Mutations in a nanobody modeled against the transcriptional repressor NrdR

The binder, a 125-residue nanobody, covers a mostly helical surface of NrdR from Chloroflexota, where hydrophobic side chains lie among acidic and basic ones. All structures here are models, and every binding effect is a prediction drawn from them, not a measurement.

Target sequence: MNCPECNNDSNKVIESRESSNSIRRRRECISCNERFTTYEKIHITSITVVKRDWSKQDFSIEKLERSIRIACAKRPINDLDISKLILDVEKEVNSLNQANVESKKIGEIVINKLKKLDDVSYIRFASVYKDFKNLSYFEDELNDLSKK

Starting binder sequence: QVQLVESGGGVVQPGRSLRLSCAASGSSFTLLVAGWYRQAPGKQRELVASITGSDRSTNYADSVKGRFTISRDNSKNTMYLQMNSLKPEDTAVYYCYALYNTGRTISLENMEDYWGQGTQVTVSS

Here is the predicted structure of the unmutated complex.
Amino acid sequence: MNCPECNNDSNKVIESRESSNSIRRRRECISCNERFTTYEKIHITSITVVKRDWSKQDFSIEKLERSIRIACAKRPINDLDISKLILDVEKEVNSLNQANVESKKIGEIVINKLKKLDDVSYIRFASVYKDFKNLSYFEDELNDLSKK
Amino acid sequence: QVQLVESGGGVVQPGRSLRLSCAASGSSFTLLVAGWYRQAPGKQRELVASITGSDRSTNYADSVKGRFTISRDNSKNTMYLQMNSLKPEDTAVYYCYALYNTGRTISLENMEDYWGQGTQVTVSS
């Protein structure tokens, strides 16, 4: 870890503060006395999706992207907006800082973003993501999921 | 097969009103969502207003909020767009759109969408 001013790799920690998901450290370069702040987070290298029946799958942004793009197929949506939504979903899933994430939570993240982008795409994604038994449950579920 | 037929387009002066109608004919499939889209020359087609099959939820583009109202008459299988205080920026071809569920279960393969042919709305002095 190199000093941002002089590039020396030796420093000392002069203060530490914890938050819920990181440790902030104030550091001082031994060579030039420059003070700088670093953050330490647990890096989760793989996320497991826990499904409703408690089965587990690895989280795959590529699989989620395909599902989102199928839902958006032939819709008048700018491709850049779809790509941004997918990146925002990945960012939010990673920001949970959890190795095991419920599939319901991932679905809620996607659905809330899709509703703002295109109603039809939102409905299509919800139909794939939820296993609805009939149409009245489908409408009730959509209304519930779209509420905060 | 479902057919969507728009009517009510035309040429009007700024500040005037038009009402668009979209009549659906054909099957009695279950409506999931219906709406109006518009496309001006050189621009992408954009959502104007939408309404769910239950009529519980409507959505409007920011540019038309307070001026346009979407509604449905289920007895006539018809959707309306009331367009008040029209501006030159509202000039476009307007398309009605509907998404139906055609099967016993809700799945992508049982969802079918339909577009109308489009009706021209021109707002000029």
């Amino acid at each position: 870890m190199n000093c941002p001013e002089c590039n020396n790799d030796s420093n000392k920690v002069i203060e530490s503060r914890e938050s819920s998901n990181s440790i902030r450290r104030r550091r001082e370069c031994i060579s030039c006395n420059e003070r700088f702040t670093t953050y330490e987070k647990i890096h989760i290298t793989s996320i497991t999706v826990v499904k409703r029946d408690w089965s587990k799958q690895d989280f795959s942004i590529e699989k989620l992207e395909r599902s989102i793009r199928i839902a958006c197929a032939k819709r008048p949506i700018n491709d850049l907006d779809i790509s941004k939504l997918i990146l925002d979903v990945e960012k939010e899933v990673n920001s949970l800082n959890q190795a095991n994430v419920e599939s319901k939570k991932i679905g809620e993240i996607v659905i809330n973003k899709l509703k703002k982008l295109d109603d039809v795409s939102y409905i299509r994604f919800a139909s794939v993501y939820k296993d609805f038994k009939n149409l009245s449950y489908f409408e009730d579920e959509l209304n519930d999921l779209s509420k905060k | 097969q479902v057919q969507l037929v728009e009517s009510g387009g035309g040429v009007v002066q700024p500040g005037r009103s038009l009402r668009l109608s979209c009549a659906a004919s054909g099957s009695s499939f279950t409506l999931l969502v219906a709406g109006w889209y518009r496309q001006a020359p050189g621009k992408q087609r954009e959502l104007v207003a939408s309404i769910t099959g239950s009529d519980r939820s409507t959505n409007y583009a920011d540019s038309v909020k307070g001026r346009f109202t979407i509604s449905r008459d289920n007895s006539k299988n018809t959707m309306y767009l009331q367009m008040n205080s029209l501006k030159p920026e509202d000039t476009a071809v307007y398309y009605c759109y509907a998404l139906y569920n055609t099967g016993r279960t809700i799945s992508l393969e049982n969802m079918e969408d339909y577009w109308g042919q489009g009706t021209q709305v021109t707002v000029s002095s």

Numbering is sequential along each chain and follows no antibody scheme. Mutations are always in the binder, and each mutant is compared with the parent sequence, the best design up to that point.

1. Arg56→Gly with Asp113→Asn is a large predicted loss for binding. In the parent, Arg56 of CDR2 rests against target Asn143, and Asp113 of CDR3 forms a salt bridge with target Arg124. The mutant yields no reliable complex. Losing either the long side chain or the negative charge could be responsible.

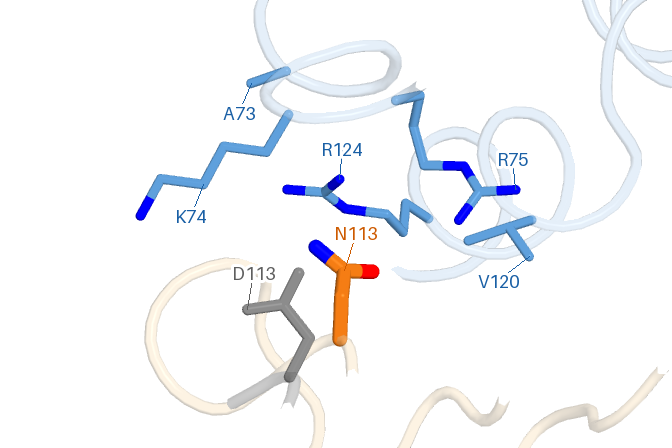
Asp113→Asn near target Lys74, Arg75 and Arg124, with the old side chain gray, the new one orange and target residues blue. Each close-up shows one of several predicted models, with close polar atoms joined by dashes; some don't hold up in repeat predictions, and the text doesn't count them.

2. After Asp55→Glu, the binder is expected to have about the same affinity as the parent. Neither acid makes a lasting target contact from this CDR2 position, so the extra methylene apparently matters little. The parent is retained.

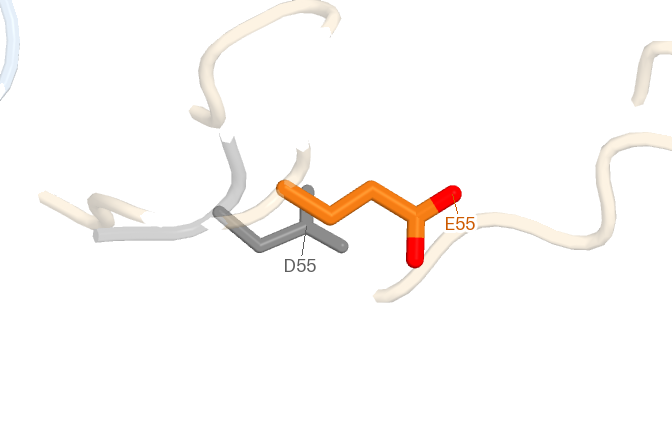
Asp55→Glu, with no target residue close enough to be drawn.

3. If Asn59→Arg and Arg104→Lys are introduced, the predicted verdict is improvement. In CDR2, Asn59 hydrogen-bonds to target Asp119, whereas the longer arginine reaches the backbone of target Lys115. Position 104 in CDR3 has no stable contact with either side chain. Binder Arg56 gains a salt bridge to target Glu139, while binder Asn101 leaves target Leu135. The contacts point to Arg59, though this pair cannot isolate it. Both mutations are carried forward.

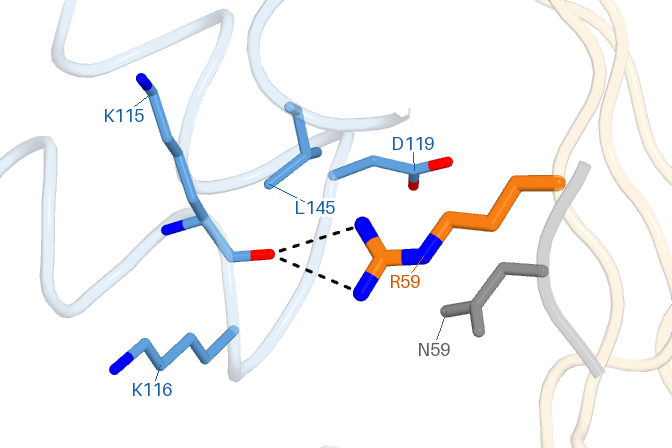
Asn59→Arg beside target Lys115, Lys116, Asp119 and Leu145.

4. Ser54→Met with Thr58→Ser is predicted to leave affinity roughly unchanged. In CDR2, Met54 lies against target Glu139, which serine only grazes, and Ser58 gives up threonine's faint contact with target Ser146. Binder Val33 and Arg59 gain packing on target Val120 and Lys116, respectively, but the bridge from binder Arg56 to Glu139 disappears. These changes may cancel, and neither mutation is kept.

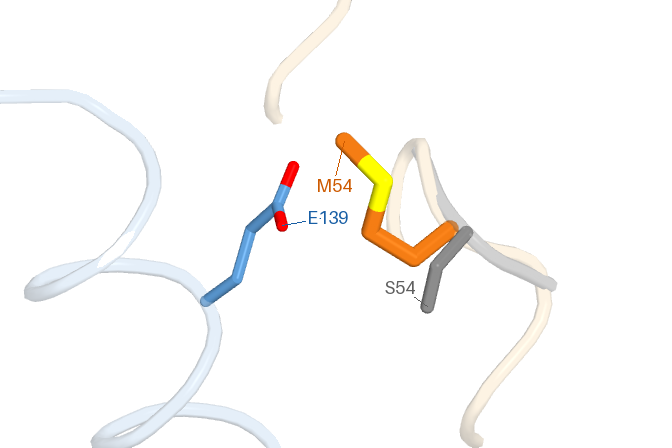
Ser54→Met beside target Glu139, with the old binder superposed on the new pose.

5. Leu99→Gly is a large computed loss for binding. The CDR3 leucine only brushes target Val120 and Ile123, yet no credible pose is found without it. Such light contacts hardly explain the effect. Leucine may also support the loop, which glycine would make more flexible.

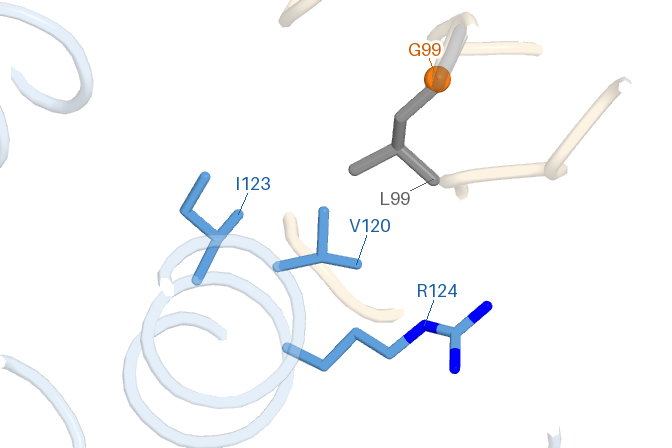
Leu99→Gly near target Val120, Ile123 and Arg124, with the mutant superposed on the parent's pose.

6. After Asp113→Leu, the binder is expected to fall far below the parent in affinity. Asp113 has no persistent target contact in this parent, and the mutant cannot be placed with confidence, so no specific lost bond accounts for the result. With target Arg75 and Arg124 nearby, an acid plausibly suits this site better than a hydrocarbon.

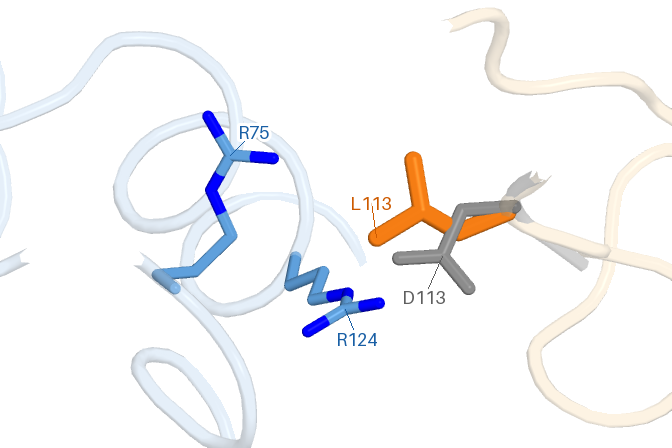
Asp113→Leu near target Arg75 and Arg124, with the mutant superposed on the parent's pose.

7. If Thr30→Ser and Thr102→Pro are introduced, the predicted verdict is impairment. Thr30 of CDR1 contacts target Leu135 in the parent, while Thr102 of CDR3 has no regular partner. The mutant's pose is uncertain. Serine lacks a methyl group that may help packing, and proline restricts the backbone, so either could be the cause.

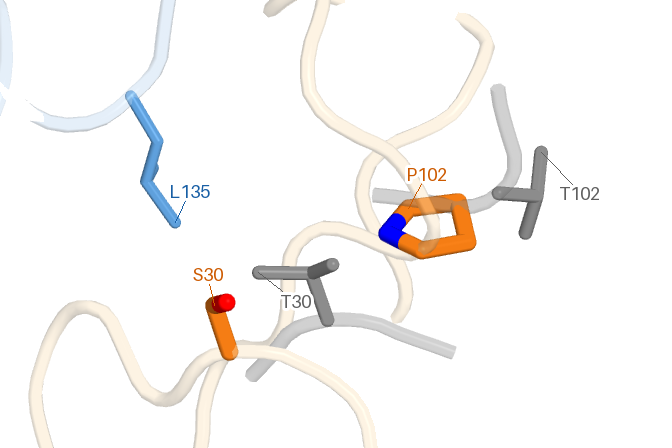
Thr30→Ser and Thr102→Pro, shown with target Leu135.

8. Tyr97→Asn, compared with the parent, is predicted to enhance affinity. The CDR3 tyrosine hydrogen-bonds to target Arg75 and lies against both that residue and target Val120. Asparagine keeps the hydrogen bond without the packing. Meanwhile, binder Leu99 settles onto target Val120 and Ile123, and binder Met111 onto target Ser127, suggesting that the smaller residue lets the loop seat more closely. Asn97 joins the parent sequence.

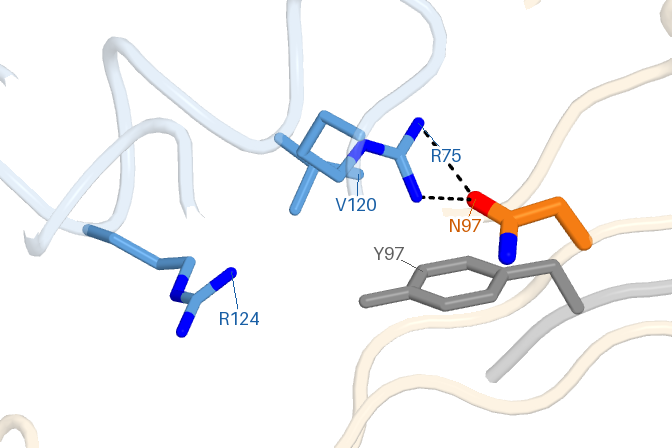
Tyr97→Asn beside target Arg75, Val120 and Arg124.

9. Arg59→Asn is a predicted loss for binding. In the current parent, arginine hydrogen-bonds to the backbone of target Lys115 and lies along target Asp119, forming a salt bridge. The shorter, neutral asparagine scarcely reaches Asp119. This single reversion supports a contribution from Arg59 to the gain in mutant 3.

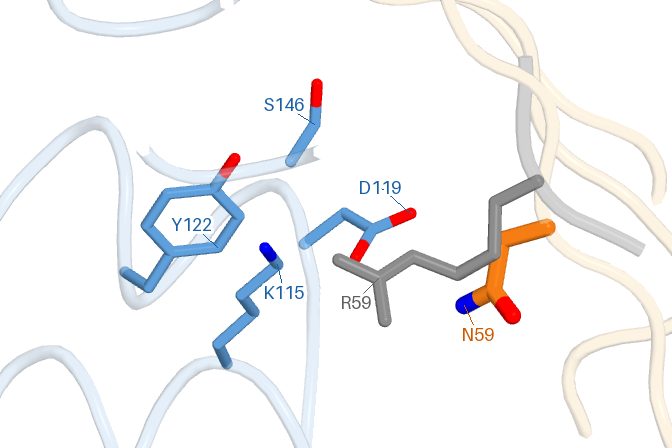
Arg59→Asn near target Lys115, Asp119, Tyr122 and Ser146.

10. After Arg59→Glu, the modeled affinity drops far below that of the parent. Arginine's bonds to target Lys115 and Asp119 are lost, and a negative charge now sits close to Asp119. Glutamate does pair with target Lys148, but this apparently fails to compensate. Repulsion would explain why reversing the charge costs more than removing it.

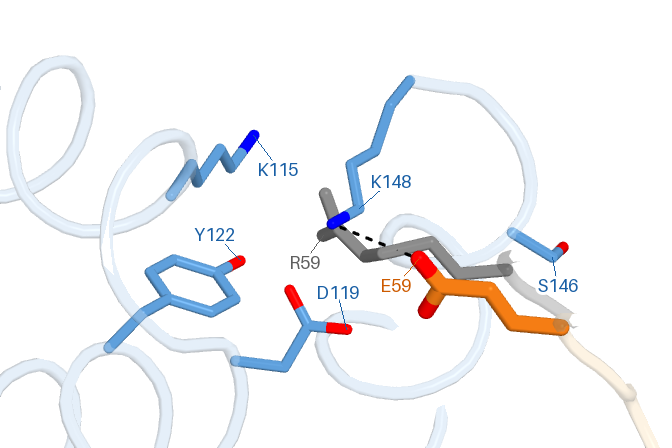
Arg59→Glu near target Lys115, Asp119 and Lys148.

11. If Ser57→Tyr is introduced, the computed verdict is improvement. The CDR2 serine makes only glancing contact with target Asn143 and Ser146. Tyrosine lies across target Glu139 and Asn143 and hydrogen-bonds to target Asp140, while binder Thr52 and the Ser54 backbone gain hydrogen bonds to Glu139. A large ring with a polar tip seems to suit this helix face, despite some lost packing at binder Arg59, Ile106 and Met111. Tyr57 is carried forward.

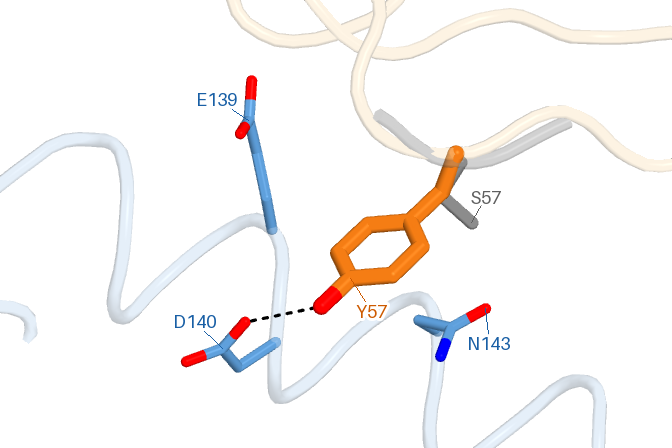
Ser57→Tyr beside target Glu139, Asp140 and Asn143, with the old binder superposed on the new pose.

12. Leu108→Thr is predicted to reduce affinity for the target. The CDR3 leucine nestles among target Ile70, Ala71, Arg124 and Val128, with a backbone hydrogen bond to target Ser127. Threonine keeps that bond and adds others to Ser127 and the Arg124 backbone, but loses the packing. Binder Leu99 also leaves target Val120. Polar bonds appear to be a poor substitute for filling this largely hydrophobic pocket.

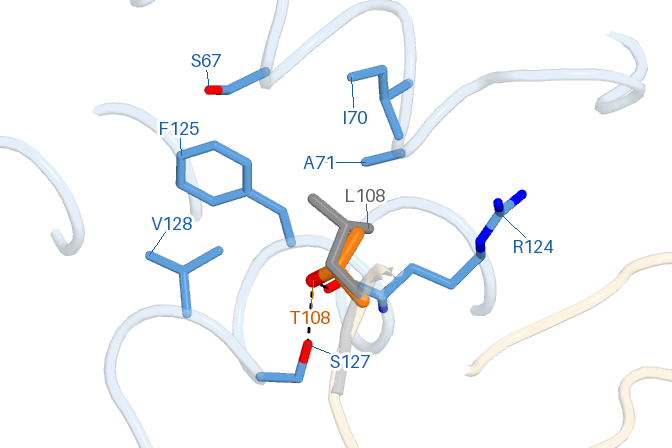
Leu108→Thr among target Ile70, Ala71, Arg124, Ser127 and Val128.

13. Asp113→Phe is a large predicted loss for binding. In this parent, aspartate lies against target Arg75 and forms a salt bridge with it. Phenylalanine spreads over target Lys74, Arg75, Val120 and Arg124, and binder Leu108 gains contact with target Ser67. The added packing seems not to replace a negative charge in this basic patch, consistent with mutants 1 and 6.

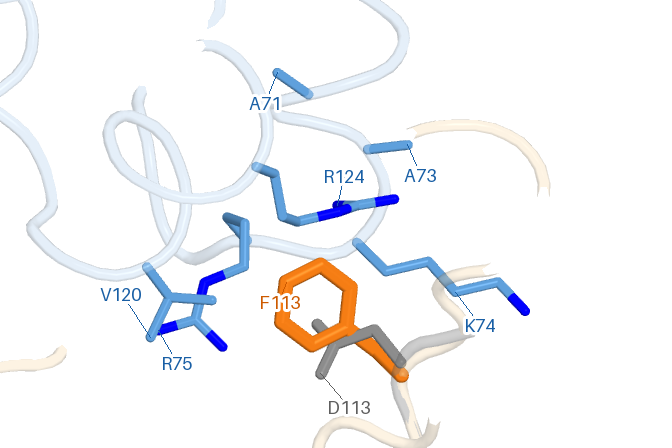
Asp113→Phe among target Lys74, Arg75, Val120 and Arg124.

14. After Tyr57→Asp and Ser107→Asp, the binder is expected to lose affinity relative to the parent. Asp57 keeps none of tyrosine's contacts with target Glu139, Asp140 and Asn143, while CDR3 position 107 only skims target Ser127 before and after. The pose shifts: binder Thr52 leaves Glu139 and binder Leu108 loses its bond to Ser127, although binder Met111 now touches that serine. A short acid facing an acidic helix is the likelier cause, but the mutations are not separated.

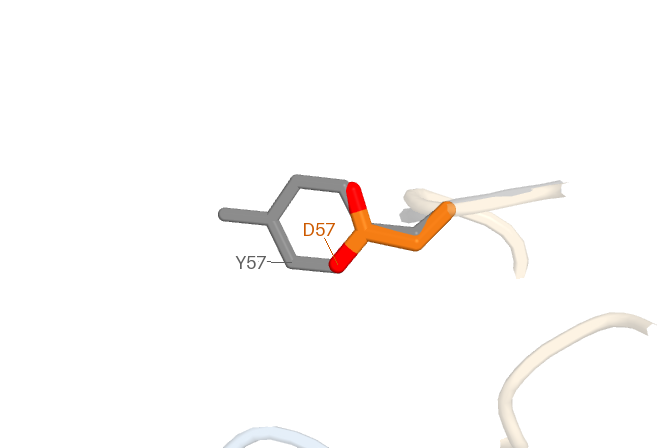
Tyr57→Asp, with the old binder superposed on the new pose and no target residue close enough to be drawn.

15. If Thr52→Ser and Arg59→Lys are introduced, the predicted verdict is impairment. Ser52 in CDR2 preserves threonine's hydrogen bond to target Glu139 but not its packing. Lys59 still pairs with target Asp119, yet loses arginine's contact with target Ser146 and approaches the like charge of target Lys148. Binder Tyr57 also loses its bond to target Asp140. Either conservative change may contribute.

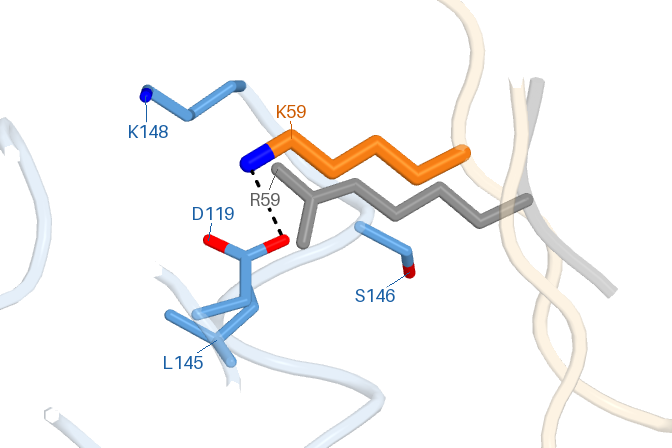
Arg59→Lys near target Asp119, Leu145, Ser146 and Lys148.

16. Gly53→Glu with Leu99→Asp is predicted to reduce affinity sharply. In the parent, the backbone of CDR2 Gly53 hydrogen-bonds to target Glu139, and Leu99 rests on target Val120 and Arg124. No dependable complex emerges for the mutant. Glu53 could repel Glu139, and Asp99 could bury a charge against hydrophobic surface, but their effects cannot be told apart.

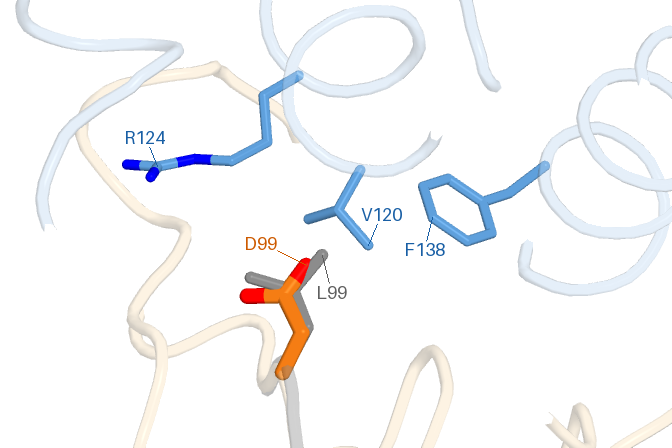
Leu99→Asp near target Val120, Arg124 and Phe138, with the mutant superposed on the parent's pose.

17. Gly53→Ala with Asp55→Glu is a predicted gain for binding. Alanine keeps the backbone bond to target Glu139 and adds a methyl group against target Leu135, while position 55 still has no stable partner. Binder Leu108 and Met111 gain backbone bonds to target Arg124, and Leu108 reaches target Ser67, though binder Thr52 loses its hydrogen bond to Glu139. Because Asp55→Glu alone is neutral in an earlier parent, Ala53 is the more probable source. Both are kept.

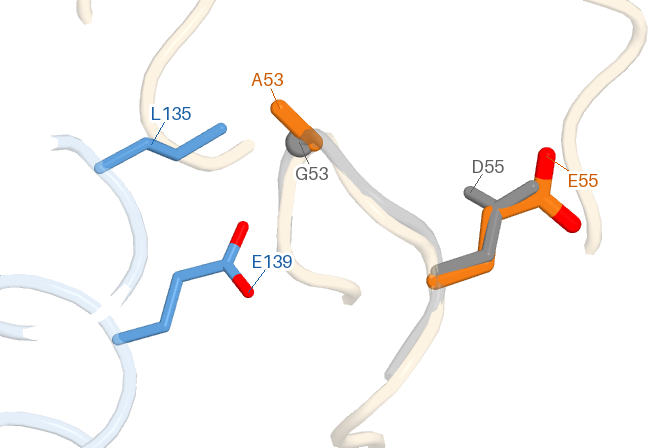
Gly53→Ala and Asp55→Glu, shown with target Leu135 and Glu139.

18. After Val33→Ser and Leu108→Tyr, the computed affinity lies far below that of the parent. Val33 of CDR1 sits against target Phe138 and Leu142, whereas serine retains only a trace of contact with Leu142. Tyr108 stays in the pocket and hydrogen-bonds to the backbone of target Ser67, but loses packing on Ser67 and target Ala71 and the backbone bond to target Arg124. Binder Leu99 also leaves Arg124. New contacts from binder Met111 to target Phe138 and binder Glu112 to target Lys74 apparently do not compensate. Lost hydrophobic contact at 33, crowding at 108, or both may be responsible.

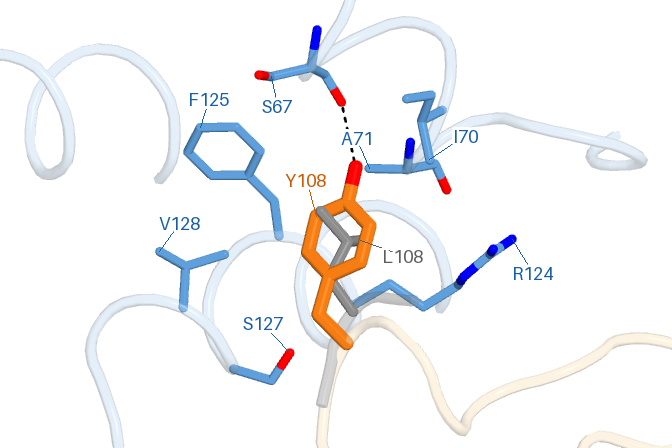
Leu108→Tyr among target Ser67, Ile70, Ala71, Arg124 and Val128.

The best design overall is mutant 17, which carries Gly53→Ala, Asp55→Glu, Ser57→Tyr, Asn59→Arg, Tyr97→Asn and Arg104→Lys. It is predicted to bind far better than the starting sequence, and its interface is modeled with confidence.

Final binder sequence: QVQLVESGGGVVQPGRSLRLSCAASGSSFTLLVAGWYRQAPGKQRELVASITASERYTRYADSVKGRFTISRDNSKNTMYLQMNSLKPEDTAVYYCNALYNTGKTISLENMEDYWGQGTQVTVSS

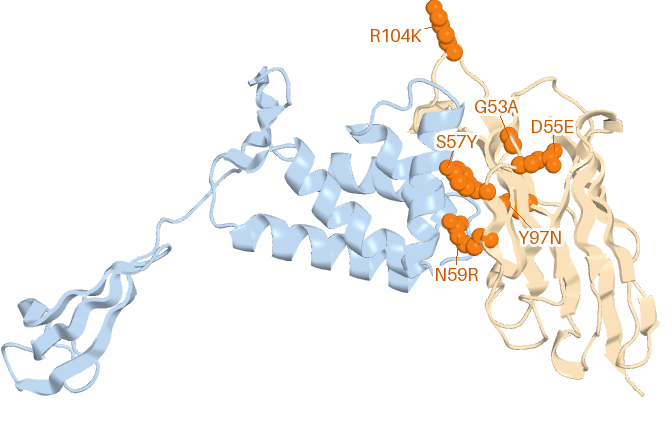
The final complex, with the target pale blue, the binder pale orange and side chains that differ from the start as orange spheres.

For this target, the predictions favor hydrophobic contacts flanked by complementary charges. Leucine at binder 108 fills the pocket lined by target Ile70, Ala71, Arg124 and Val128, and leucine at 99 covers target Val120, Arg124 and Phe138. Binder Leu32, Val33 and Ile106 also gather around Phe138, although none is tested alone. The basic patch at target Arg75 favors aspartate at binder 113 and a compact hydrogen-bonding asparagine at 97.

On the acidic side, the models favor arginine at binder 59, opposite target Asp119, and tyrosine at 57, across target Glu139, Asp140 and Asn143. Binder Arg56 pairs with Glu139 and Asp140, and a small alanine at 53 probably helps by touching target Leu135. Positions 55 and 104 appear tolerant of conservative changes. The predictions argue against an acid at 59, and less directly at 53 or 57, against removing the charge at 113, and against giving up leucine at 99 or 108, even when the replacement makes new contacts.